Antibody Fv variants against a MazG family protein

The target was a MazG nucleotide pyrophosphohydrolase family protein from Rhizobiaceae.

Target sequence: MSTISLRDLAAPECEALLEKLALTLERNADWAATEGDDELEALMRVVGSGILSVAHDLAAADIFLVEDVAARAVSLITTFHVKYPHYPIGPNLH

Starting Fv, with heavy chain (HC) and light chain (LC) each numbered sequentially: VH: EVQLVQSGAEVKKPGESLKISCKGSGYNKIRSSIGWVRQMPGKGLEWMGIINPYFSLIRYSPSFQGQVTISADKSITTAYLQWSSLKASDTAMYYCARIRINPEEVKLHWGQGTLVTVSS VL: DIVMTQTPLSSPVTLGQPASISCRSSQSLVTKKGNTYLYWLQQRPGQPPRLLIYEASKRYSGVPDRFSGSGAGTDFTLKISRVEAEDVGVYYCMQGMEVPLTFGGGTKVEIK

Computed backbone of the complex, before any changes:
Amino acid sequence: MSTISLRDLAAPECEALLEKLALTLERNADWAATEGDDELEALMRVVGSGILSVAHDLAAADIFLVEDVAARAVSLITTFHVKYPHYPIGPNLH
Amino acid sequence: EVQLVQSGAEVKKPGESLKISCKGSGYNKIRSSIGWVRQMPGKGLEWMGIINPYFSLIRYSPSFQGQVTISADKSITTAYLQWSSLKASDTAMYYCARIRINPEEVKLHWGQGTLVTVSS
Amino acid sequence: DIVMTQTPLSSPVTLGQPASISCRSSQSLVTKKGNTYLYWLQQRPGQPPRLLIYEASKRYSGVPDRFSGSGAGTDFTLKISRVEAEDVGVYYCMQGMEVPLTFGGGTKVEIK
Repeated sequence: MSTISLRDLAAPECEALLEKLALTLERNADWAATEGDDELEALMRVVGSGILSVAHDLAAADIFLVEDVAARAVSLITTFHVKYPHYPIGPNLH
Repeated sequence: EVQLVQSGAEVKKPGESLKISCKGSGYNKIRSSIGWVRQMPGKGLEWMGIINPYFSLIRYSPSFQGQVTISADKSITTAYLQWSSLKASDTAMYYCARIRINPEEVKLHWGQGTLVTVSS
Repeated sequence: DIVMTQTPLSSPVTLGQPASISCRSSQSLVTKKGNTYLYWLQQRPGQPPRLLIYEASKRYSGVPDRFSGSGAGTDFTLKISRVEAEDVGVYYCMQGMEVPLTFGGGTKVEIK
């Protein structure tokens, strides 16, 4: 997924995006746990829960901070999909 | 009220180490970052780097990468700028600034400055 | 890095007369939705900088209406309609579009 431009999002839209990224990290962490991948599970869970705990403040934060956090989340999701390319599989991913 | 209070002026010799501080209050520490700016005598402003203490996220300007260290304390109230080995060319005024730039608002507040003089 | 080119270097002005400062960026500072990441700072002699104008044209709180900003894309202007003694200092444009943040070289406004 290419970098999403956060420059144009209002705070509520930005908060929703951050929450979606964080929930994706939590879901992927659950899958990594089933694969016995403890390091990737822990990292994705820490980042995902960390974003969720402060999503409201983070969405109104300095844009460079928001972009760094979002890029970190996207990087982890990408790493997960490279390592587990068949998950999630099928047309009902959404 | 937003306040950024910097440590006092320093007179140093080349090769010495130095750590200067910027203590911030009166704003949301999660939402704002602290930046460091150099102003050499008679010169313009140069951005050195930016830290968000809550997330421990640091971005350096390329010309300052590896030349200085930016850090913050555990309480996230104080940001630091430090040199392991000062040079005469480090003589400058150093400002910290509270930064929040986003589509809905901007906040940019400055400390009083710390003058660093490095001479033989 | 986004290069900010500021002209003139010095602007001596008769008290009560206008001053105009130009800033050009090496890349667009405007997003598709029209958010502009161009700022003007004032640094009075012996003082830290302060924010004057944000989003190219919006005055920051407490900034007199004799200060105005305009421009879009890569070309921006700060105008002081009637220069007063307290307006002496150096003015900087700054971009907030990407890290590293970058400043123009500065324009010294002084009373002649």

Every verdict on binding came from assessing a predicted interface, so structures and outcomes alike were computed rather than measured.

1. The first design made HC I101V in CDR-H3, where the isoleucine's backbone hydrogen-bonded to target D62 and the backbone of I63. The change was predicted to be deleterious, and the starting Fv remained the template. The variant could not be placed reliably on the target, so its contacts were unknown. The isoleucine side chain may have helped position the loop for those bonds.

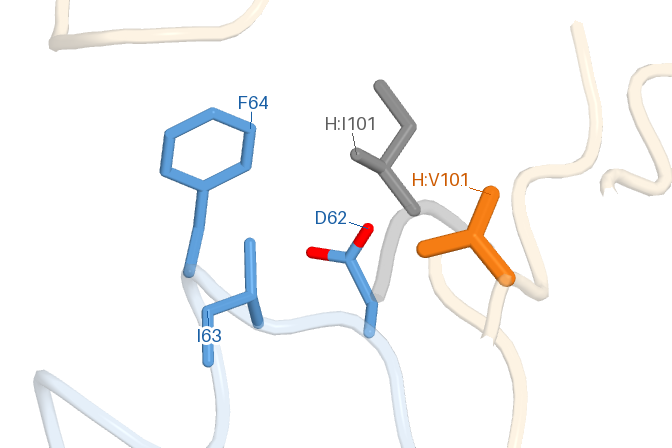
HC I101V laid onto the template's pose near target D62, I63 and F64, with the old side chain gray, the new one orange and target residues blue. These views use one predicted model apiece and draw its polar contacts as dashes; the text goes by what most predictions agree on, which may be fewer bonds.

2. LC V99E replaced a CDR-L3 valine that lay against target F64. It was predicted to boost binding, and this design became the template. Glutamate kept the F64 contact, and HC R59 now touched that ring too. Its methylene groups could plausibly stand in for valine while its charge helped position the arginine.

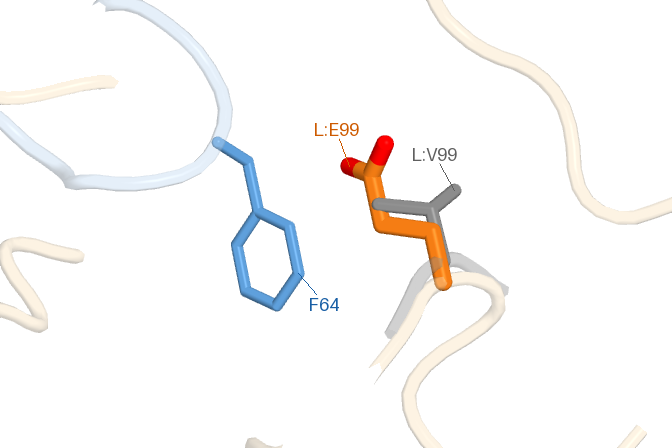
LC V99E beside target F64.

3. HC R59V replaced that CDR-H2 arginine, which touched target F64 and had formed a salt bridge with target D68 in the starting Fv. The change was computed to be strongly unfavorable and was dropped. No dependable pose emerged. A short, nonpolar side chain probably could not replace the arginine's contacts, at least with the neighboring residues of this template.

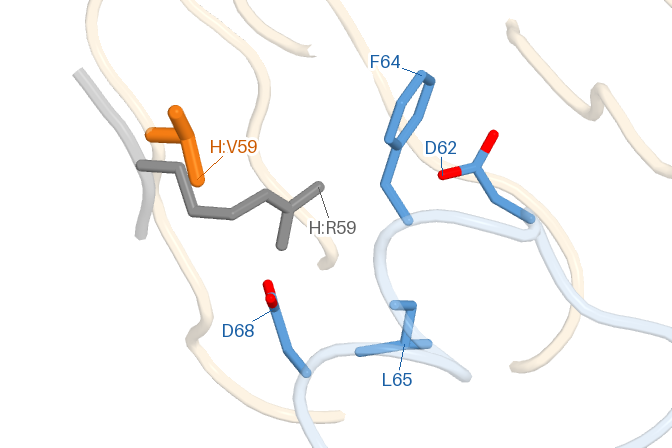
HC R59V with target D62, F64, L65 and D68.

4. HC F55I altered a CDR-H2 phenylalanine that rested on target V54, L58 and L65. By the model, this design was far less likely to bind, and the template stood. Its placement on the target was uncertain. Although isoleucine is also hydrophobic, it may have lacked the breadth to span this helical patch.

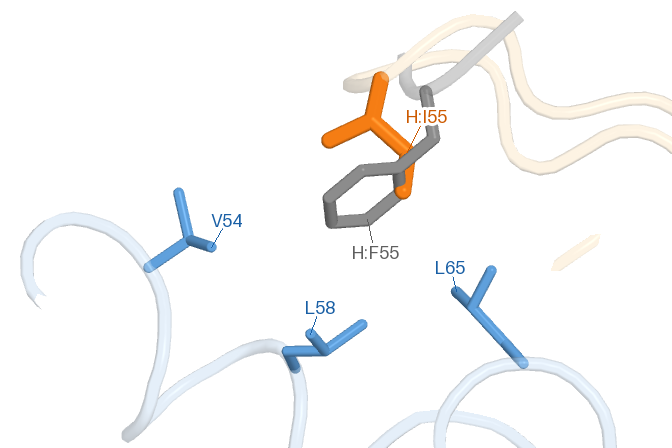
HC F55I with target V54, L58 and L65.

5. HC I101W returned to the isoleucine whose backbone bonded to target D62 and I63. It was expected to reduce affinity sharply and was not kept. Again the model gave no reliable pose. With both a smaller and a larger residue disfavored, the position appeared to need a close steric fit.

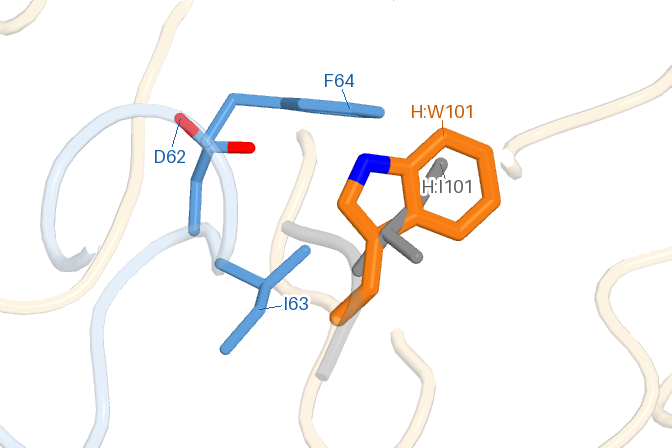
HC I101W with target D62, I63 and F64.

6. HC P103Q replaced a CDR-H3 proline in contact with target R7. The change was predicted to be neutral, so the template kept proline. Glutamine touched target D8 and hydrogen-bonded to the backbone of L9, but LC T31, K33 and N35 each lost an interaction with target D8. Gains and losses on this target loop seemed to cancel.

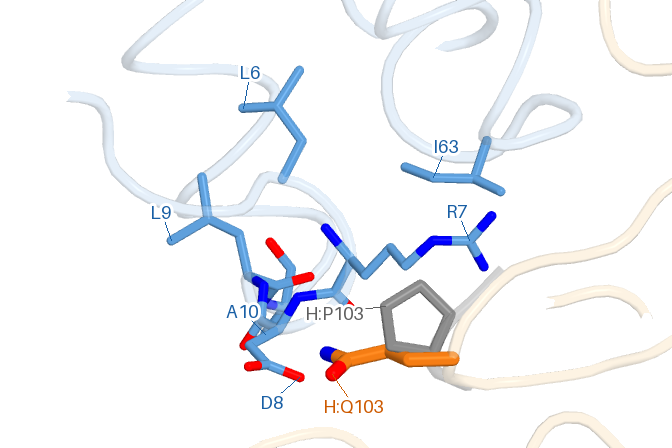
HC P103Q beside target L6 through A10 and I63.

7. HC R100L exchanged a CDR-H3 arginine that leaned on target A61. It was predicted to be beneficial and entered the template. Leucine contacted both target A61 and D62. The arginine had made no salt bridge, so a compact nonpolar residue may have fitted better while avoiding the cost of partly burying a charge.

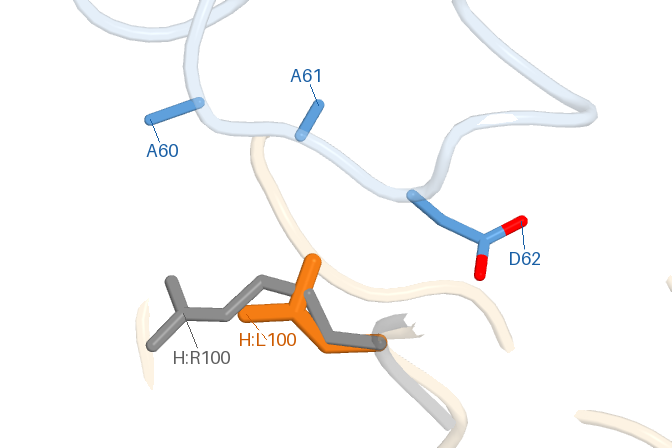
HC R100L with target A60, A61 and D62.

8. HC L57F enlarged a CDR-H2 leucine that lay against target D68 and R72. Predicted binding was essentially unchanged, and leucine stayed. The ring kept those contacts and also reached target L65 and V69, so a broader footprint alone brought no clear gain.

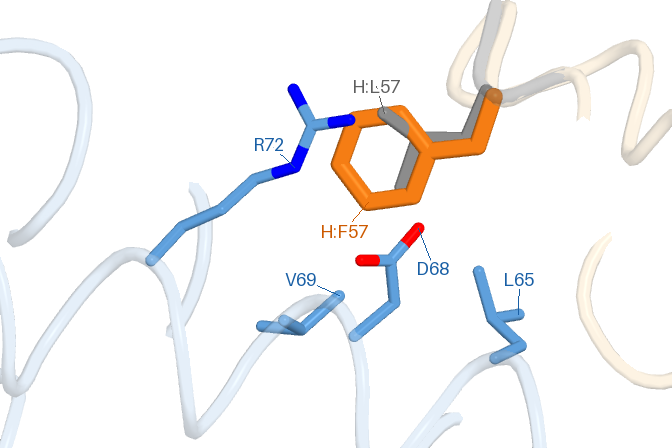
HC L57F with target L65, D68, V69 and R72.

9. This design combined HC I30R in CDR-H1 with HC N52I, L57Y and R59K in CDR-H2. On the target, the isoleucine had touched V54 and D57, the asparagine L65, and the leucine D68 and R72, while the arginine formed a salt bridge with D68. The set was predicted to diminish binding greatly and was discarded. In a shifted pose, HC I52 touched target L65 and D68, and HC Y57 hydrogen-bonded to target D68, but HC R30 and K59 found no stable partners. HC R31 lost its backbone bond to target D62, and HC Y54 and F55 left target V54. These losses probably outweighed the gains, though no single change could be blamed.

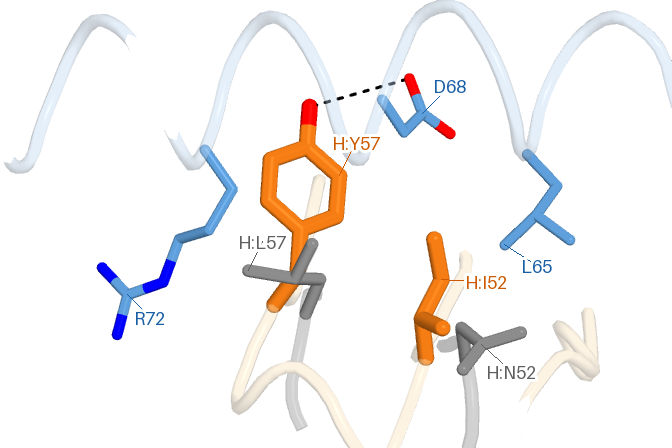
HC L57Y and N52I near target L65, D68 and R72, with the old binder laid onto the new pose.

10. HC Y54F and L57F in CDR-H2 came with HC I99L and I101R in CDR-H3. The old residues had, respectively, touched target V54, touched D68 and R72, grazed D62, and made backbone bonds to D62 and I63. The design was computed to be unfavorable, leaving the template in place. HC F54 and L99 matched the old contacts, and HC F57 again spread wider. HC R101 kept the backbone bonds, added a salt bridge to target D62 and touched target I63 and F64. However, HC F55 lost target V54, and hydrogen bonds from HC N102 to target A61 and from LC K33 to target D8 disappeared. Accommodating the group may have disturbed the surrounding interface.

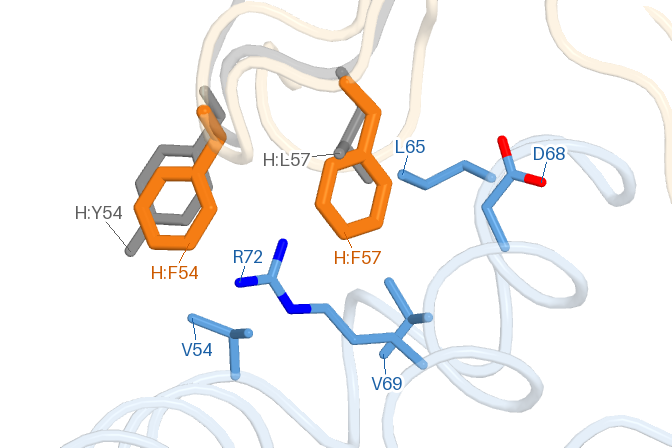
HC L57F and Y54F with target V54, L65, D68, V69 and R72.

11. HC E105D shortened a CDR-H3 glutamate that only brushed target A60. It was predicted to be neutral and was not adopted. Aspartate made no lasting contact, suggesting that this peripheral position contributed little.

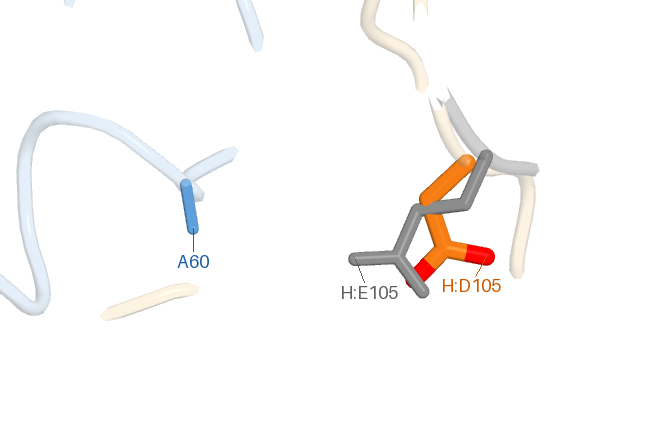
HC E105D near target A60.

12. HC S33G in CDR-H1 accompanied HC F55W, L57F and R59T. On the target, the serine had grazed D62 and L65, the phenylalanine had covered V54, L58 and L65, the leucine had touched D68 and R72, and the arginine had paired with D68. The combination was expected to enhance affinity and became the template. HC W55 kept the old contacts, reached target V69 and bonded through its backbone to target R72, while HC F57 covered target L65, D68, V69 and R72. HC G33 made no stable contact, HC T59 only skimmed target D68, and HC I30 left target D57. LC E99 now lay near the like charge of target D68. Broader aromatic packing plausibly offset the lost salt bridge, but credit belonged to the group, since HC L57F alone had been neutral.

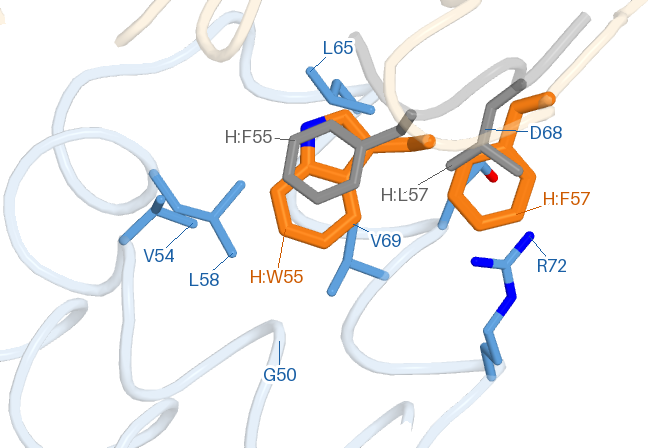
HC F55W and L57F with target G50, V54, L58, L65, D68, V69 and R72.

13. HC N52G, I99L and P103K were joined by LC T31I in CDR-L1. The HC residues had respectively touched target L65, grazed D62 and touched R7, while LC T31 contacted target R7 and hydrogen-bonded to D8. By the model, the design was less likely to bind, and it was set aside. HC L99 met target D62 more fully and HC K103 bonded to the target D8 backbone, but HC G52 scarcely reached target L65 and LC I31 kept only target R7. HC W55 and F57 lost their interactions with target R72, and HC E104 its bond to target A11. These scattered losses probably outweighed the additions.

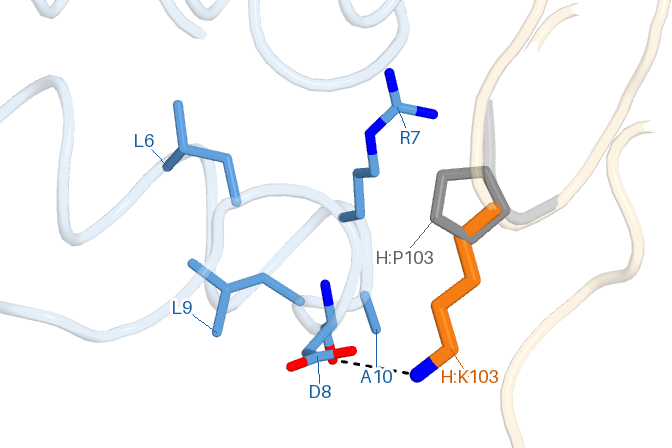
HC P103K beside target L6, R7, D8, L9 and A10.

14. HC F57V removed the ring lying across target L65, D68, V69 and R72. The change was predicted to diminish binding, so phenylalanine stayed. Valine reached only target L65 and D68, although HC I30 regained target D57. Leucine and phenylalanine had fared alike and both reached target R72, so length may have mattered more than aromaticity.

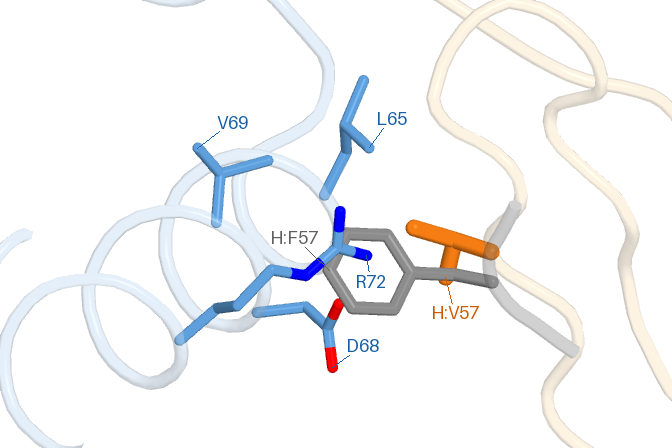
HC F57V with target L65, D68, V69 and R72.

15. LC N35L in CDR-L1 was combined with LC G96T, M97F and L101Y in CDR-L3. The asparagine had hydrogen-bonded to target D8 and the R7 backbone, the glycine and methionine backbones had bonded to target R7, and the leucine had touched target F64. The set was predicted to be strongly deleterious and was rejected. LC L35 and T96 lost their positions' hydrogen bonds, LC F97 kept its bond but not its packing on target R7, and LC Y101 still touched target F64. HC W55 also lost its bond to target R72. Damage to the polar network around target R7 and D8 was a likely cause.

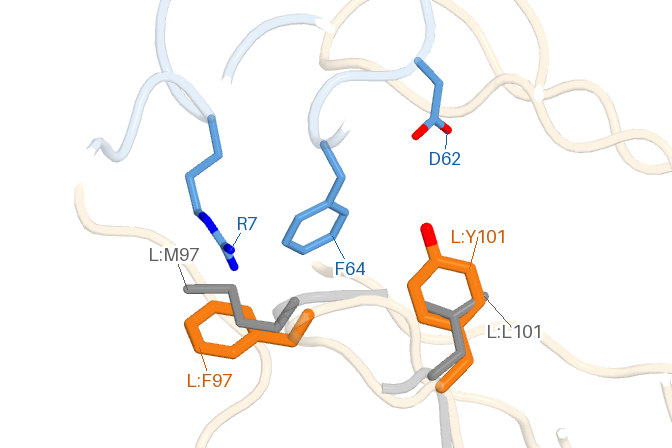
LC M97F and L101Y with target R7, D62 and F64.

16. This design carried HC G33S, W55F and K107E, plus LC E99L. HC G33 and the CDR-H3 residue HC K107 had no regular target partner. HC W55 had covered target V54, L58, L65 and V69 and bonded to R72, and LC E99 had touched target F64 near D68. Affinity was expected to fall steeply, and the template was retained. HC S33 grazed the target, HC E107 stayed clear of it and LC L99 kept target F64, but HC F55 lost target V54 and R72. Bonds from HC E104 to target A11 and from LC N35 to target R7 also vanished. The smaller ring may have contributed, though its effect was not isolated.

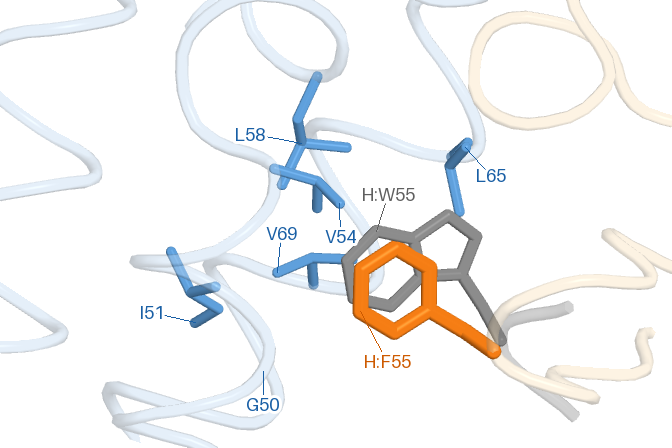
HC W55F with target G50, I51, V54, L58, L65 and V69.

17. LC K32G removed a CDR-L1 side chain that made only glancing contact with target D8. The change was computed to be neutral and was not carried forward. Glycine still grazed target D8, while LC K33 lost a backbone bond to that residue and LC N35 its bond to target R7. The contacts did not explain why these losses were tolerated.

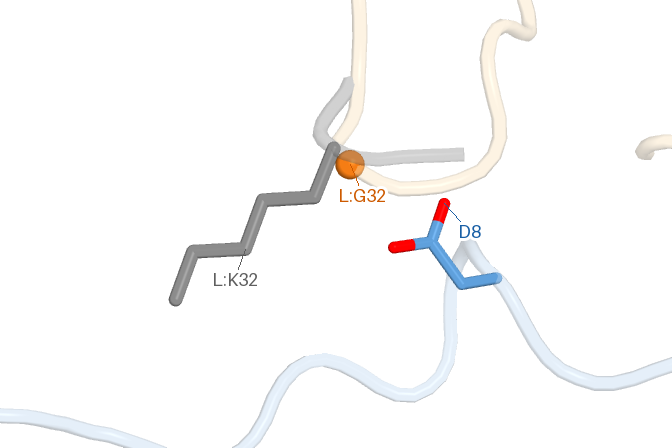
LC K32G near target D8.

The best overall was design 12, which carried HC S33G, F55W, L57F, R59T and R100L together with LC V99E. By the model it was far more likely to bind than the starting Fv, and its interface was predicted with confidence.

Its sequence: VH: EVQLVQSGAEVKKPGESLKISCKGSGYNKIRSGIGWVRQMPGKGLEWMGIINPYWSFITYSPSFQGQVTISADKSITTAYLQWSSLKASDTAMYYCARILINPEEVKLHWGQGTLVTVSS VL: DIVMTQTPLSSPVTLGQPASISCRSSQSLVTKKGNTYLYWLQQRPGQPPRLLIYEASKRYSGVPDRFSGSGAGTDFTLKISRVEAEDVGVYYCMQGMEEPLTFGGGTKVEIK

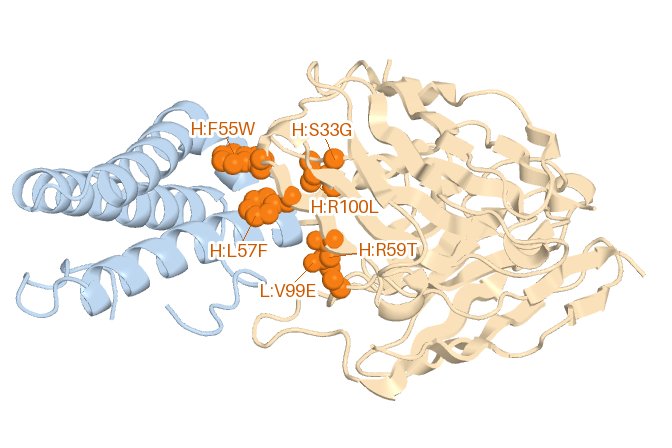
The whole final complex, with the target pale blue, the binder pale orange and side chains that differ from the start as orange spheres.

The predictions favored broad hydrophobic coverage of the target's helical surface at V54, L58, L65 and V69. This called for an aromatic residue at HC 55, tryptophan in the best combination, and a side chain at HC 57 long enough to reach target R72. Along target A60 to I63, they favored leucine over arginine at HC 100 and isoleucine at HC 101, with the hydrogen bonds of HC I101 and N102 intact. Beside target F64, they preferred glutamate to valine at LC 99. The best design also kept the salt bridge from HC R31 to target D57, and held target R7 and D8 through polar residues at LC 31, 33, 35 and 37 and the backbones of LC 96 and 97.

The predictions disfavored short, branched replacements at HC 55 and 57, resizing HC I101, and sets of changes that stripped polar side chains from around target R7 and D8. Giving up HC R59 was tolerated only in the combination that included HC G33, W55, F57 and T59. Added contacts did not reliably improve predicted binding, particularly when existing ones were lost elsewhere.